Antibody variants against a bacterial ScyD/ScyE family protein

The target was a bacterial ScyD/ScyE family protein: MTGPNPIRKRQEFDNGLYVLESMTAPGFPGPEQFGTGRIVRIEHSGAQRTIASGLTFPTAMTFGPDGALYVSNIGFGVPIPGAGQIVRVEVTD

The starting antibody Fv, numbered sequentially along each chain, was: VH: QVQLVQSGAEVKKPGSSVKVSCKASGYTFDNAIVNWVRQAPGQGLEWMGRVIPIYDYIDYAEKFKKRVTITADKSTSTAYMELSSLRSEDTAVYYCARAEIVRALFVYWGQGTLVTVSS VL: EIVLTQSPDFQSVTPKEKVTITCSANSAINEIYWYQQKPDQSPKLWVHGTDLLASGVPSRFSGSGSGTDFTLTINSLEAEDAATYYCHHPYSGGSTFGGGTKVEIK

The predicted pose of the binder on its target:
């Protein structure tokens, strides 16, 4: 691994573990790492499925009352005014 | 609704150049990642390169990097791909595909531009 | 450089039967995307993040895999599913597509 460590966040919800990864491509945060952020759900069995992909440097997530996942995307590394956004991700069971 | 509109079909002679445009309707390039992909008749998709205008970042496929120039004009929300020293095997449909830096999924594709290279 | 090899090149399948398309990378990759393309149309994003269906994609489609081996599956083929399917790795070491798999109704 070169450059800063990716951010990983974990959250339990509805009997599953949700894991946020700020980037999944190697290297220092930059254009080559855009869109490699993801959120996966890990079942008790250890099986993994993708909940969201194509995210750029996500740093936080929380479930809303509607059951959707709300993600703070572009939490670092991109100096675009207004780029840091809350992305709503519909979660299907 | 986002639409990508490409310039019209072109017929070119070997040895010449072609410049294809891709204009985004209804918004700016501030978050854009624009990719260029071609498809020869009866063949598969072939990635040529990309531009991220706000970073002035350009990345070319090794196969094309000596002949392709990709640019963007932020003021008109238009990306360009120019391919030089054309040969008959460059006959293809050329697509632009756009993702956003915020969510980098290739959801938006242009209609394609047929470039025919013949004597 | 990442090279993606799709198999098979072509399938003719009876309606309602299962379709399986494979995509193998020459070295481990983090994820794969799948596109559907019909004649004279632009490609459409079909699956991203290996197993996440794009908006509007029917649930009879599924993606799976990890490391070097990835699969797109159609559980019960419908007439509108006849198309060419491409796998794609858009980020590490540049972007690359597989050679495509044409699916026809028998």

All structures and shifts in binding described here were computed, and none was measured.

The first mutant, light H48E with light S92G, was predicted to strengthen binding. Framework residue H48 had hydrogen-bonded to target S53, and glutamate kept that link while also reaching the serine's backbone. Light S92 had grazed target A25 and P26, whereas glycine lay near target E32. Either change could have been responsible, and both entered the running best.

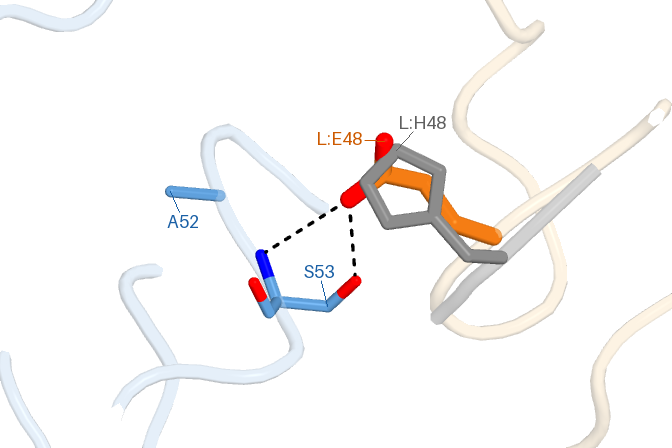
Light H48E beside target A52 and S53, with the old side chain gray, the new one orange and target residues blue. In every panel, a dashed line is a polar contact in that particular model; some don't hold up in repeat predictions, and the text doesn't count them.

Heavy Y55N with heavy L105Y was predicted to weaken binding greatly. In CDR-H2, Y55 had rested on target F34, P79 and P81 and bonded to the backbone of P79 and I80, while L105 in CDR-H3 only skimmed target S53 and G54. The mutant could not be placed reliably. Small, polar asparagine may have suited the nonpolar patch poorly, or tyrosine may have crowded position 105.

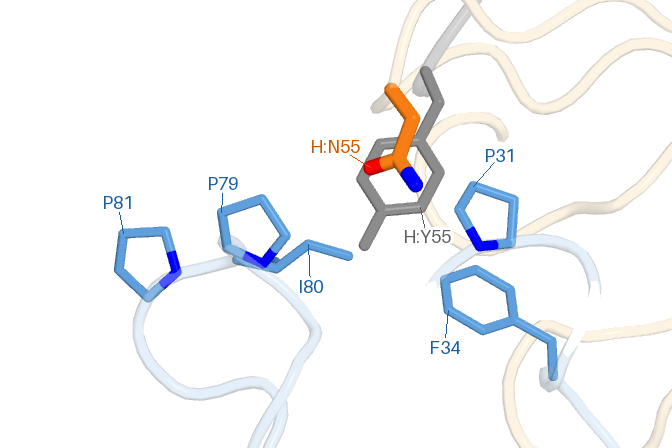
Heavy Y55N with target P31, F34, P79, I80 and P81.

Heavy L105K with light E31L was predicted to be harmful. Both original residues lay at the margin of contact, light E31 near target R38 and S53. No dependable binding geometry emerged, and such faint starting contacts do not explain the loss.

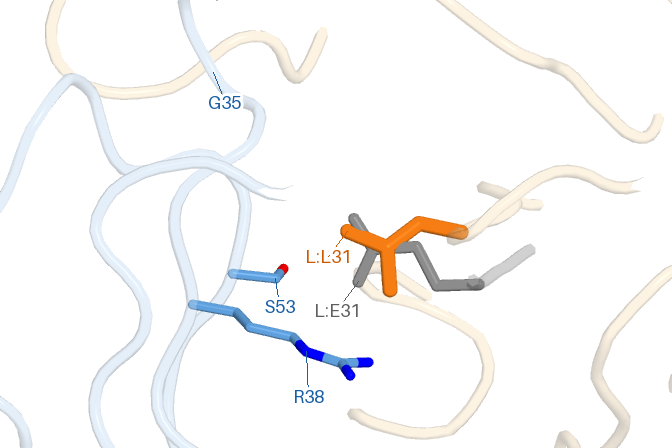
Light E31L with target G35, R38 and S53.

With heavy R103P and L105T plus light L52F and Y91H, the modelled interface deteriorated sharply. Heavy R103 had bonded to the backbone of target S53 and leaned on L55, light L52 had covered target T50, and light Y91 had lain over target G35 and T36. Proline could have distorted CDR-H3, but the mutant's position was too uncertain to single out a cause.

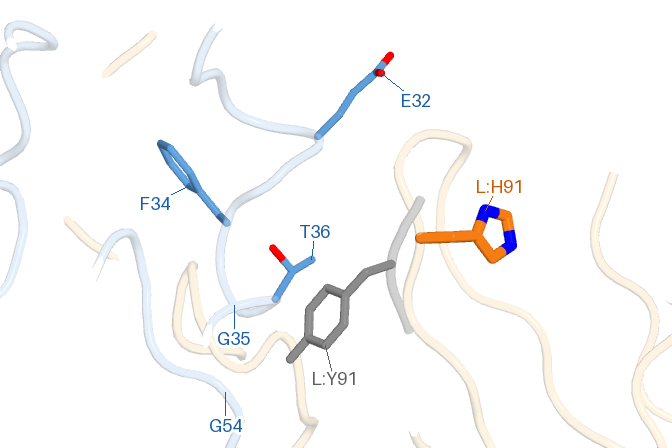
Light Y91H laid onto the earlier design's pose, with target E32, F34, G35, T36 and G54.

Light D51L with light Y91F was predicted to be very harmful, and gave no trustworthy complex. In CDR-L2, D51 had hydrogen-bonded to both the backbone and side chain of target T50, which a leucine side chain cannot do. That seems a likelier cause than removing the hydroxyl of light Y91, whose ring was preserved.

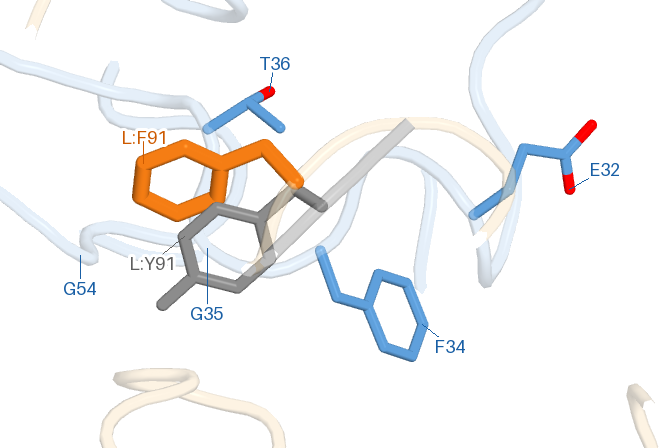
Light Y91F with target E32, F34, G35, T36 and G54.

Heavy Y55R together with light N30Y, Y91F and G93L left predicted binding about the same. Arginine gave up the tyrosine's packing and backbone bonds, merely brushing target F34, V78 and P79. Light Y30, however, kept the asparagine's contacts and added packing on target R38, light L93 approached target E32, and heavy Y57 and light G92 gained bonds to E32. Gains may have offset losses. Light F91 still covered target G35 and T36, further implicating D51L in the preceding mutant. None of these changes was kept.

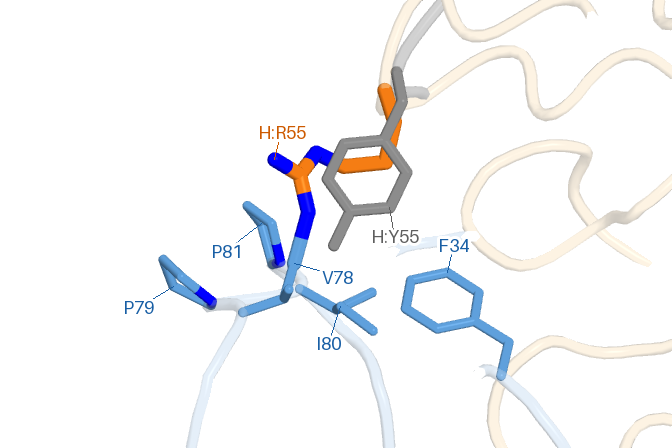
Heavy Y55R with target F34, V78, P79, I80 and P81.

The modelled interface improved with heavy Y55L and light I32V. Leucine surrendered the tyrosine's hydrogen bonds but nestled against target F34, P79 and I80, while heavy I54 shifted onto I80 and heavy I101 reached target V78. Nonpolar fit thus seemed to matter more here than hydrogen bonding. Light position 32 made no lasting contact either way, although an indirect effect remained possible. Both changes were carried forward.

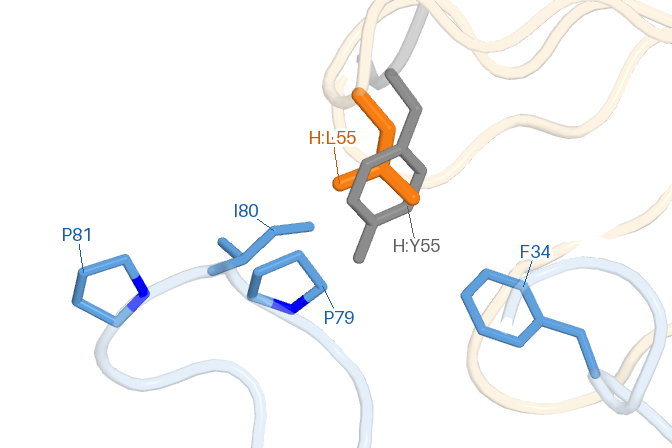
Heavy Y55L with target F34, P79, I80 and P81.

Heavy A104L with light G49T was predicted to weaken binding severely. Both original residues had bonded through their backbones, heavy A104 to target G54 and light G49 to target T50. Such close approach may leave little room for branched side chains, though without a credible model of the complex no clash could be located.

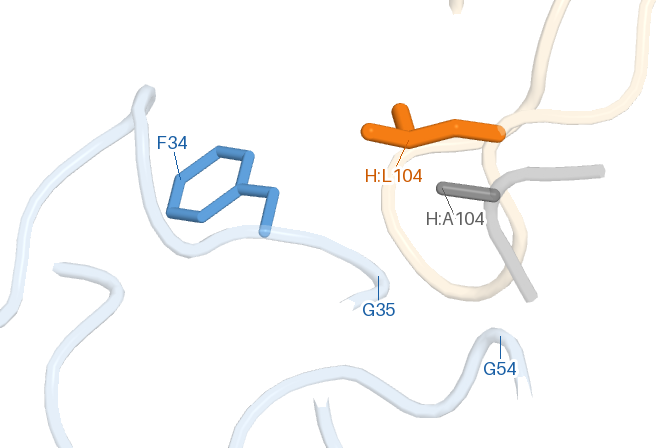
Heavy A104L with target F34, G35 and G54.

On its own, heavy V102A was predicted to be helpful, and it joined the running best. Valine had pressed against target I74 and Q85 while its backbone bonded to target N73. Alanine kept the bond and shed the packing. The backbone was apparently the useful part, and a smaller side chain may have let CDR-H3 settle more comfortably.

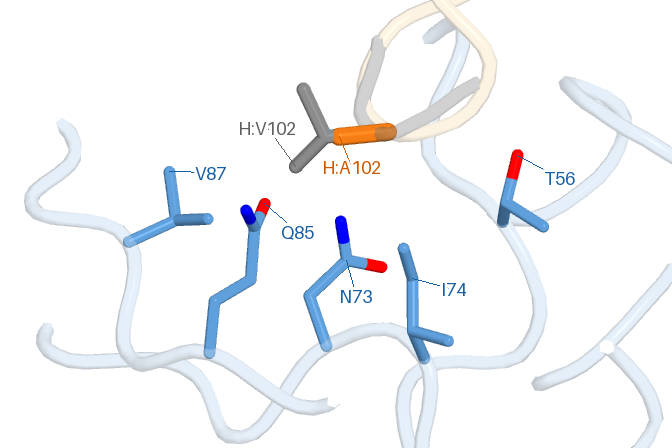
Heavy V102A with target T56, N73, I74, Q85 and V87.

A large predicted weakening of binding followed heavy I101L with light G49D. Heavy I101 had packed on target F34 and V78 and made a backbone bond to T56. Leucine branches differently, while aspartate added bulk and charge where the light chain met target T50. The mutant found no convincing placement, and either change might have been to blame.

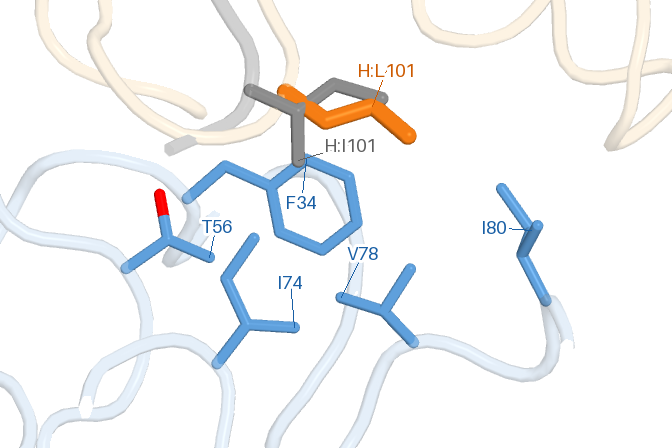
Heavy I101L with target F34, T56, I74, V78 and I80.

The reversion light E48H was predicted to be harmless but brought no gain, so the running best stood. Histidine bonded to target S53 just as glutamate had. Either polar residue evidently served, hinting that light S92G had mattered in the first mutant, although the background had since changed.

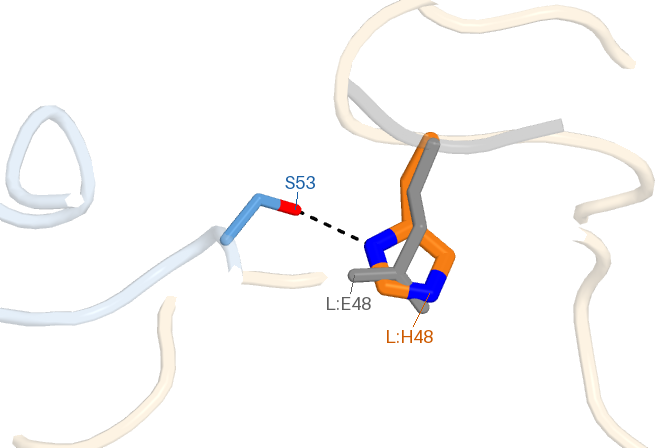
Light E48H beside target S53.

Combining light E31M with light E48H was predicted to strengthen binding, and both were adopted. In CDR-L1, glutamate had only skirted target G35, R38 and S53, whereas methionine lay against R38, and heavy I33 picked up contact with target F34. Since E48H alone had been neutral, methionine probably supplied the gain. Its flexible chain can pack along an arginine, which here appeared more useful than a loosely placed opposite charge.

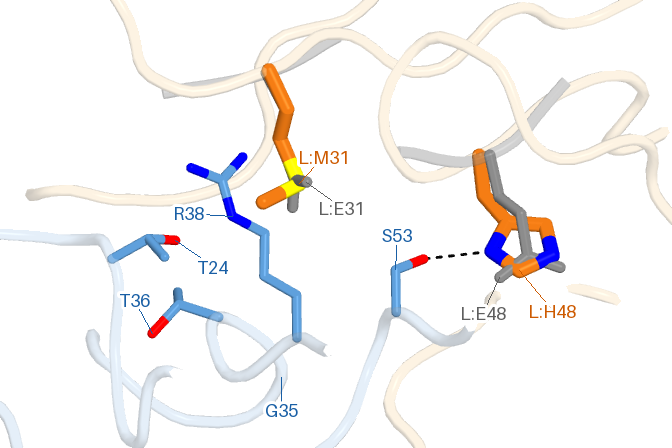
Light E31M and E48H with target T24, G35, T36, R38 and S53.

Heavy A102V with heavy R103L made the modelled interface deteriorate. Valine regained target I74 and Q85 but lacked the backbone bond that alanine by then made to target T56. Leucine touched target G54 in place of the arginine's bond to S53 and packing on L55. The result agreed with the earlier preference for alanine, though both changes may have contributed.

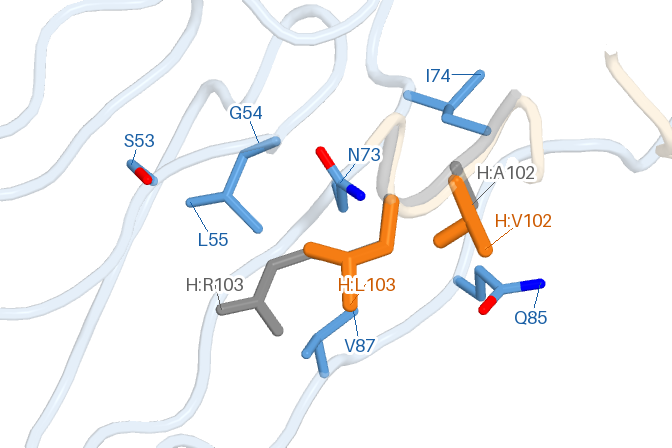
Heavy A102V and R103L with target S53, G54, L55, N73, I74 and Q85.

Heavy R50K, I52M and I101V with light G49S were predicted to be strongly harmful. Yet heavy K50 formed a salt bridge with target E32, which arginine had scarcely reached, and heavy M52 added target P31 to its contact with F34. Heavy V101 and light S49 kept their predecessors' contacts. Heavy I33 left target F34, but the contacts hardly account for so large a loss.

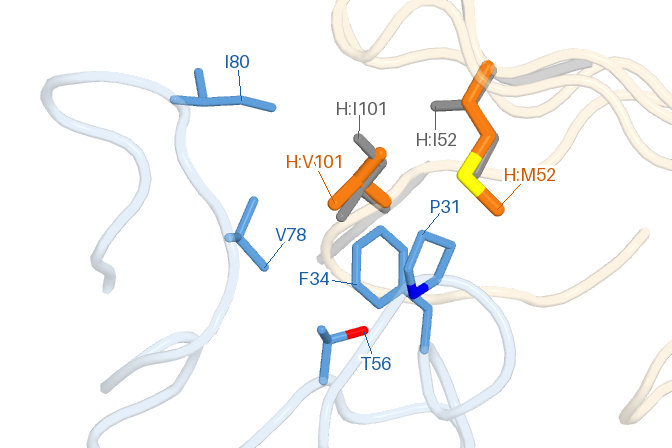
Heavy I101V and I52M with target P31, F34, T56, V78 and I80.

The modelled interface also deteriorated badly with heavy R50Y, I101P and L105S plus light G49I, and no reliable arrangement was found. Proline has no backbone NH and could have disturbed the bonding of heavy 101 to target T56. Serine offered less to cover target G54 than heavy L105 had, and isoleucine put bulk beside target T50. Their effects could not be separated.

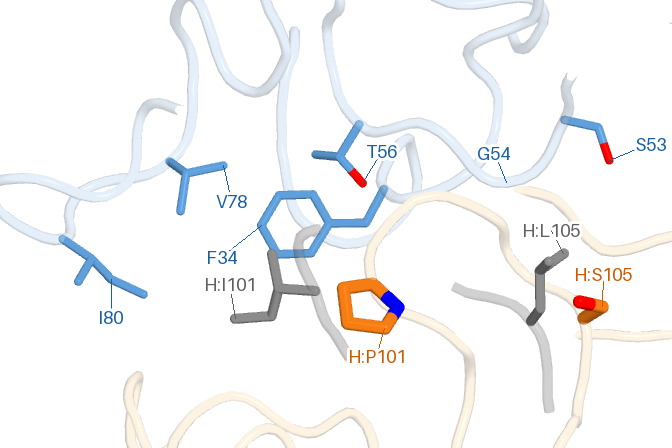
Heavy I101P and L105S laid onto the earlier design's pose, with target F34, S53, G54, T56, V78 and I80.

Heavy A104D alone was predicted to weaken binding. The backbone bond to target G54 survived and heavy R50 gained one to the backbone of target P31, but heavy I33 lost target F34 and light N30 lost its bond to the backbone of target T24. A charge may have been costly in this closely packed spot, at least with these neighbors.

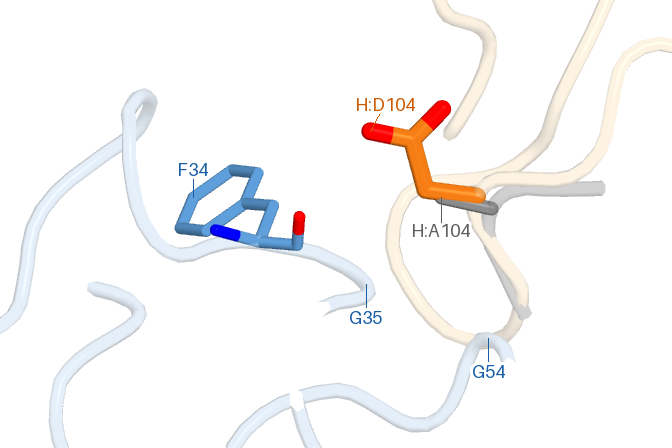
Heavy A104D with target F34, G35 and G54.

Heavy R50P, Y57L and A102P with light G93M were predicted to weaken binding markedly. Heavy P102 retained the bonds to target T56 and N73 but, like valine, pressed on I74 and Q85. Heavy P50 lost its slight contact with target E32, heavy L57 still met target P31, and light M93 stayed peripheral. The prolines may have strained the antibody, since the contacts changed rather little.

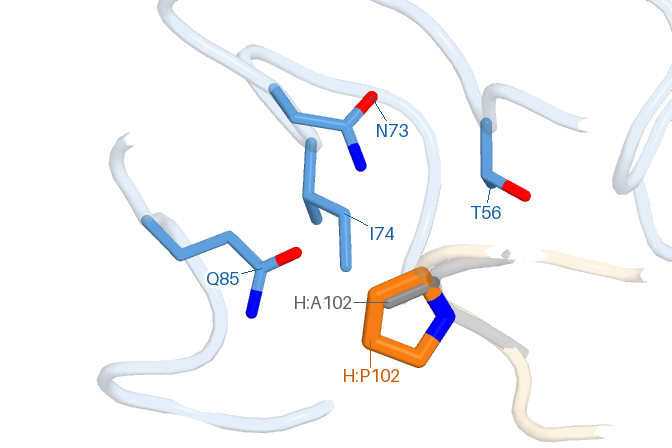
Heavy A102P with target T56, N73, I74 and Q85.

Heavy P53L, R103I and A104D with light P90R were predicted to be helpful, and all were retained. Heavy D104 now packed on target F34 and G35 while keeping its bond to G54. Heavy I103 only brushed target S53 through L55, giving up the arginine's firmer contacts. Neither heavy 53 nor light 90 held contact before or after, but light G92 gained a backbone bond to target E32. Removing prolines may have reshaped the loops enough to accommodate an aspartate that had been unfavorable alone, though no single change can be credited.

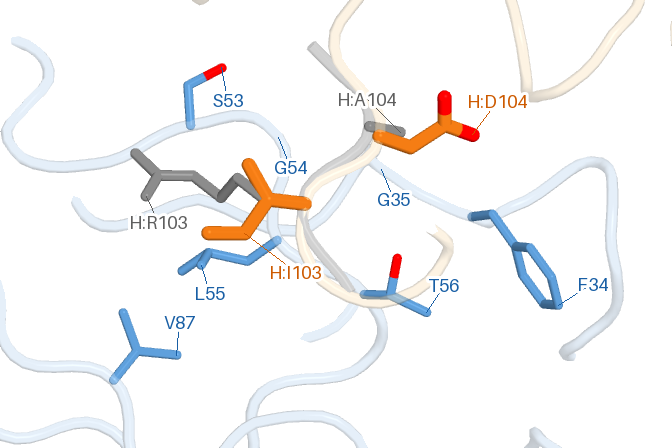
Heavy A104D and R103I with target F34, G35, S53, G54, L55 and T56.

That mutant was the best overall, with a confidently modelled interface and far stronger predicted binding than the start. It carried heavy P53L, Y55L, V102A, R103I and A104D, and light E31M, I32V, P90R and S92G.

Its sequence was: VH: QVQLVQSGAEVKKPGSSVKVSCKASGYTFDNAIVNWVRQAPGQGLEWMGRVILILDYIDYAEKFKKRVTITADKSTSTAYMELSSLRSEDTAVYYCARAEIAIDLFVYWGQGTLVTVSS VL: EIVLTQSPDFQSVTPKEKVTITCSANSAINMVYWYQQKPDQSPKLWVHGTDLLASGVPSRFSGSGSGTDFTLTINSLEAEDAATYYCHHRYGGGSTFGGGTKVEIK

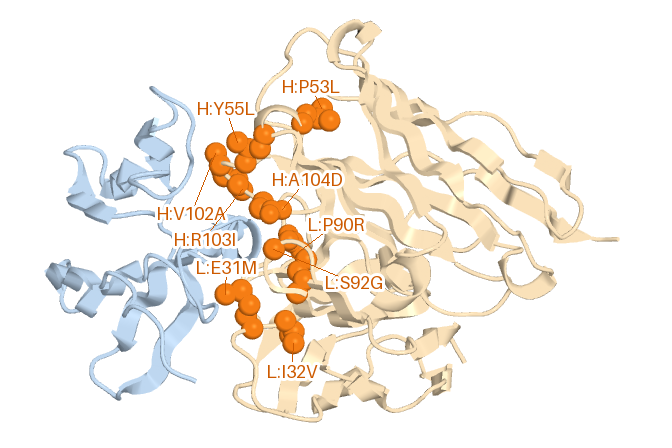
The final complex, with the target pale blue, the antibody pale orange and side chains differing from the start as orange spheres.

For this target, the predictions favor nonpolar side chains over P31, F34, V78, P79 and I80, supplied by heavy I52, I54, L55, Y57 and I101. They favor backbone bonds from CDR-H3 to target G54, T56 and N73, with a small alanine at heavy 102. On the light chain, they favor methionine at 31 against target R38, histidine or glutamate at 48 for target S53, and G49 and D51 for bonding to target T50.

The predictions argue against extra bulk at heavy 102, and against aspartate at heavy 104 without accompanying changes. Every mutant that replaced light G49, heavy I101 or heavy L105 fared worse, so these seem best preserved, although none was changed alone. Additional contacts, even a salt bridge, did not by themselves ensure stronger predicted binding.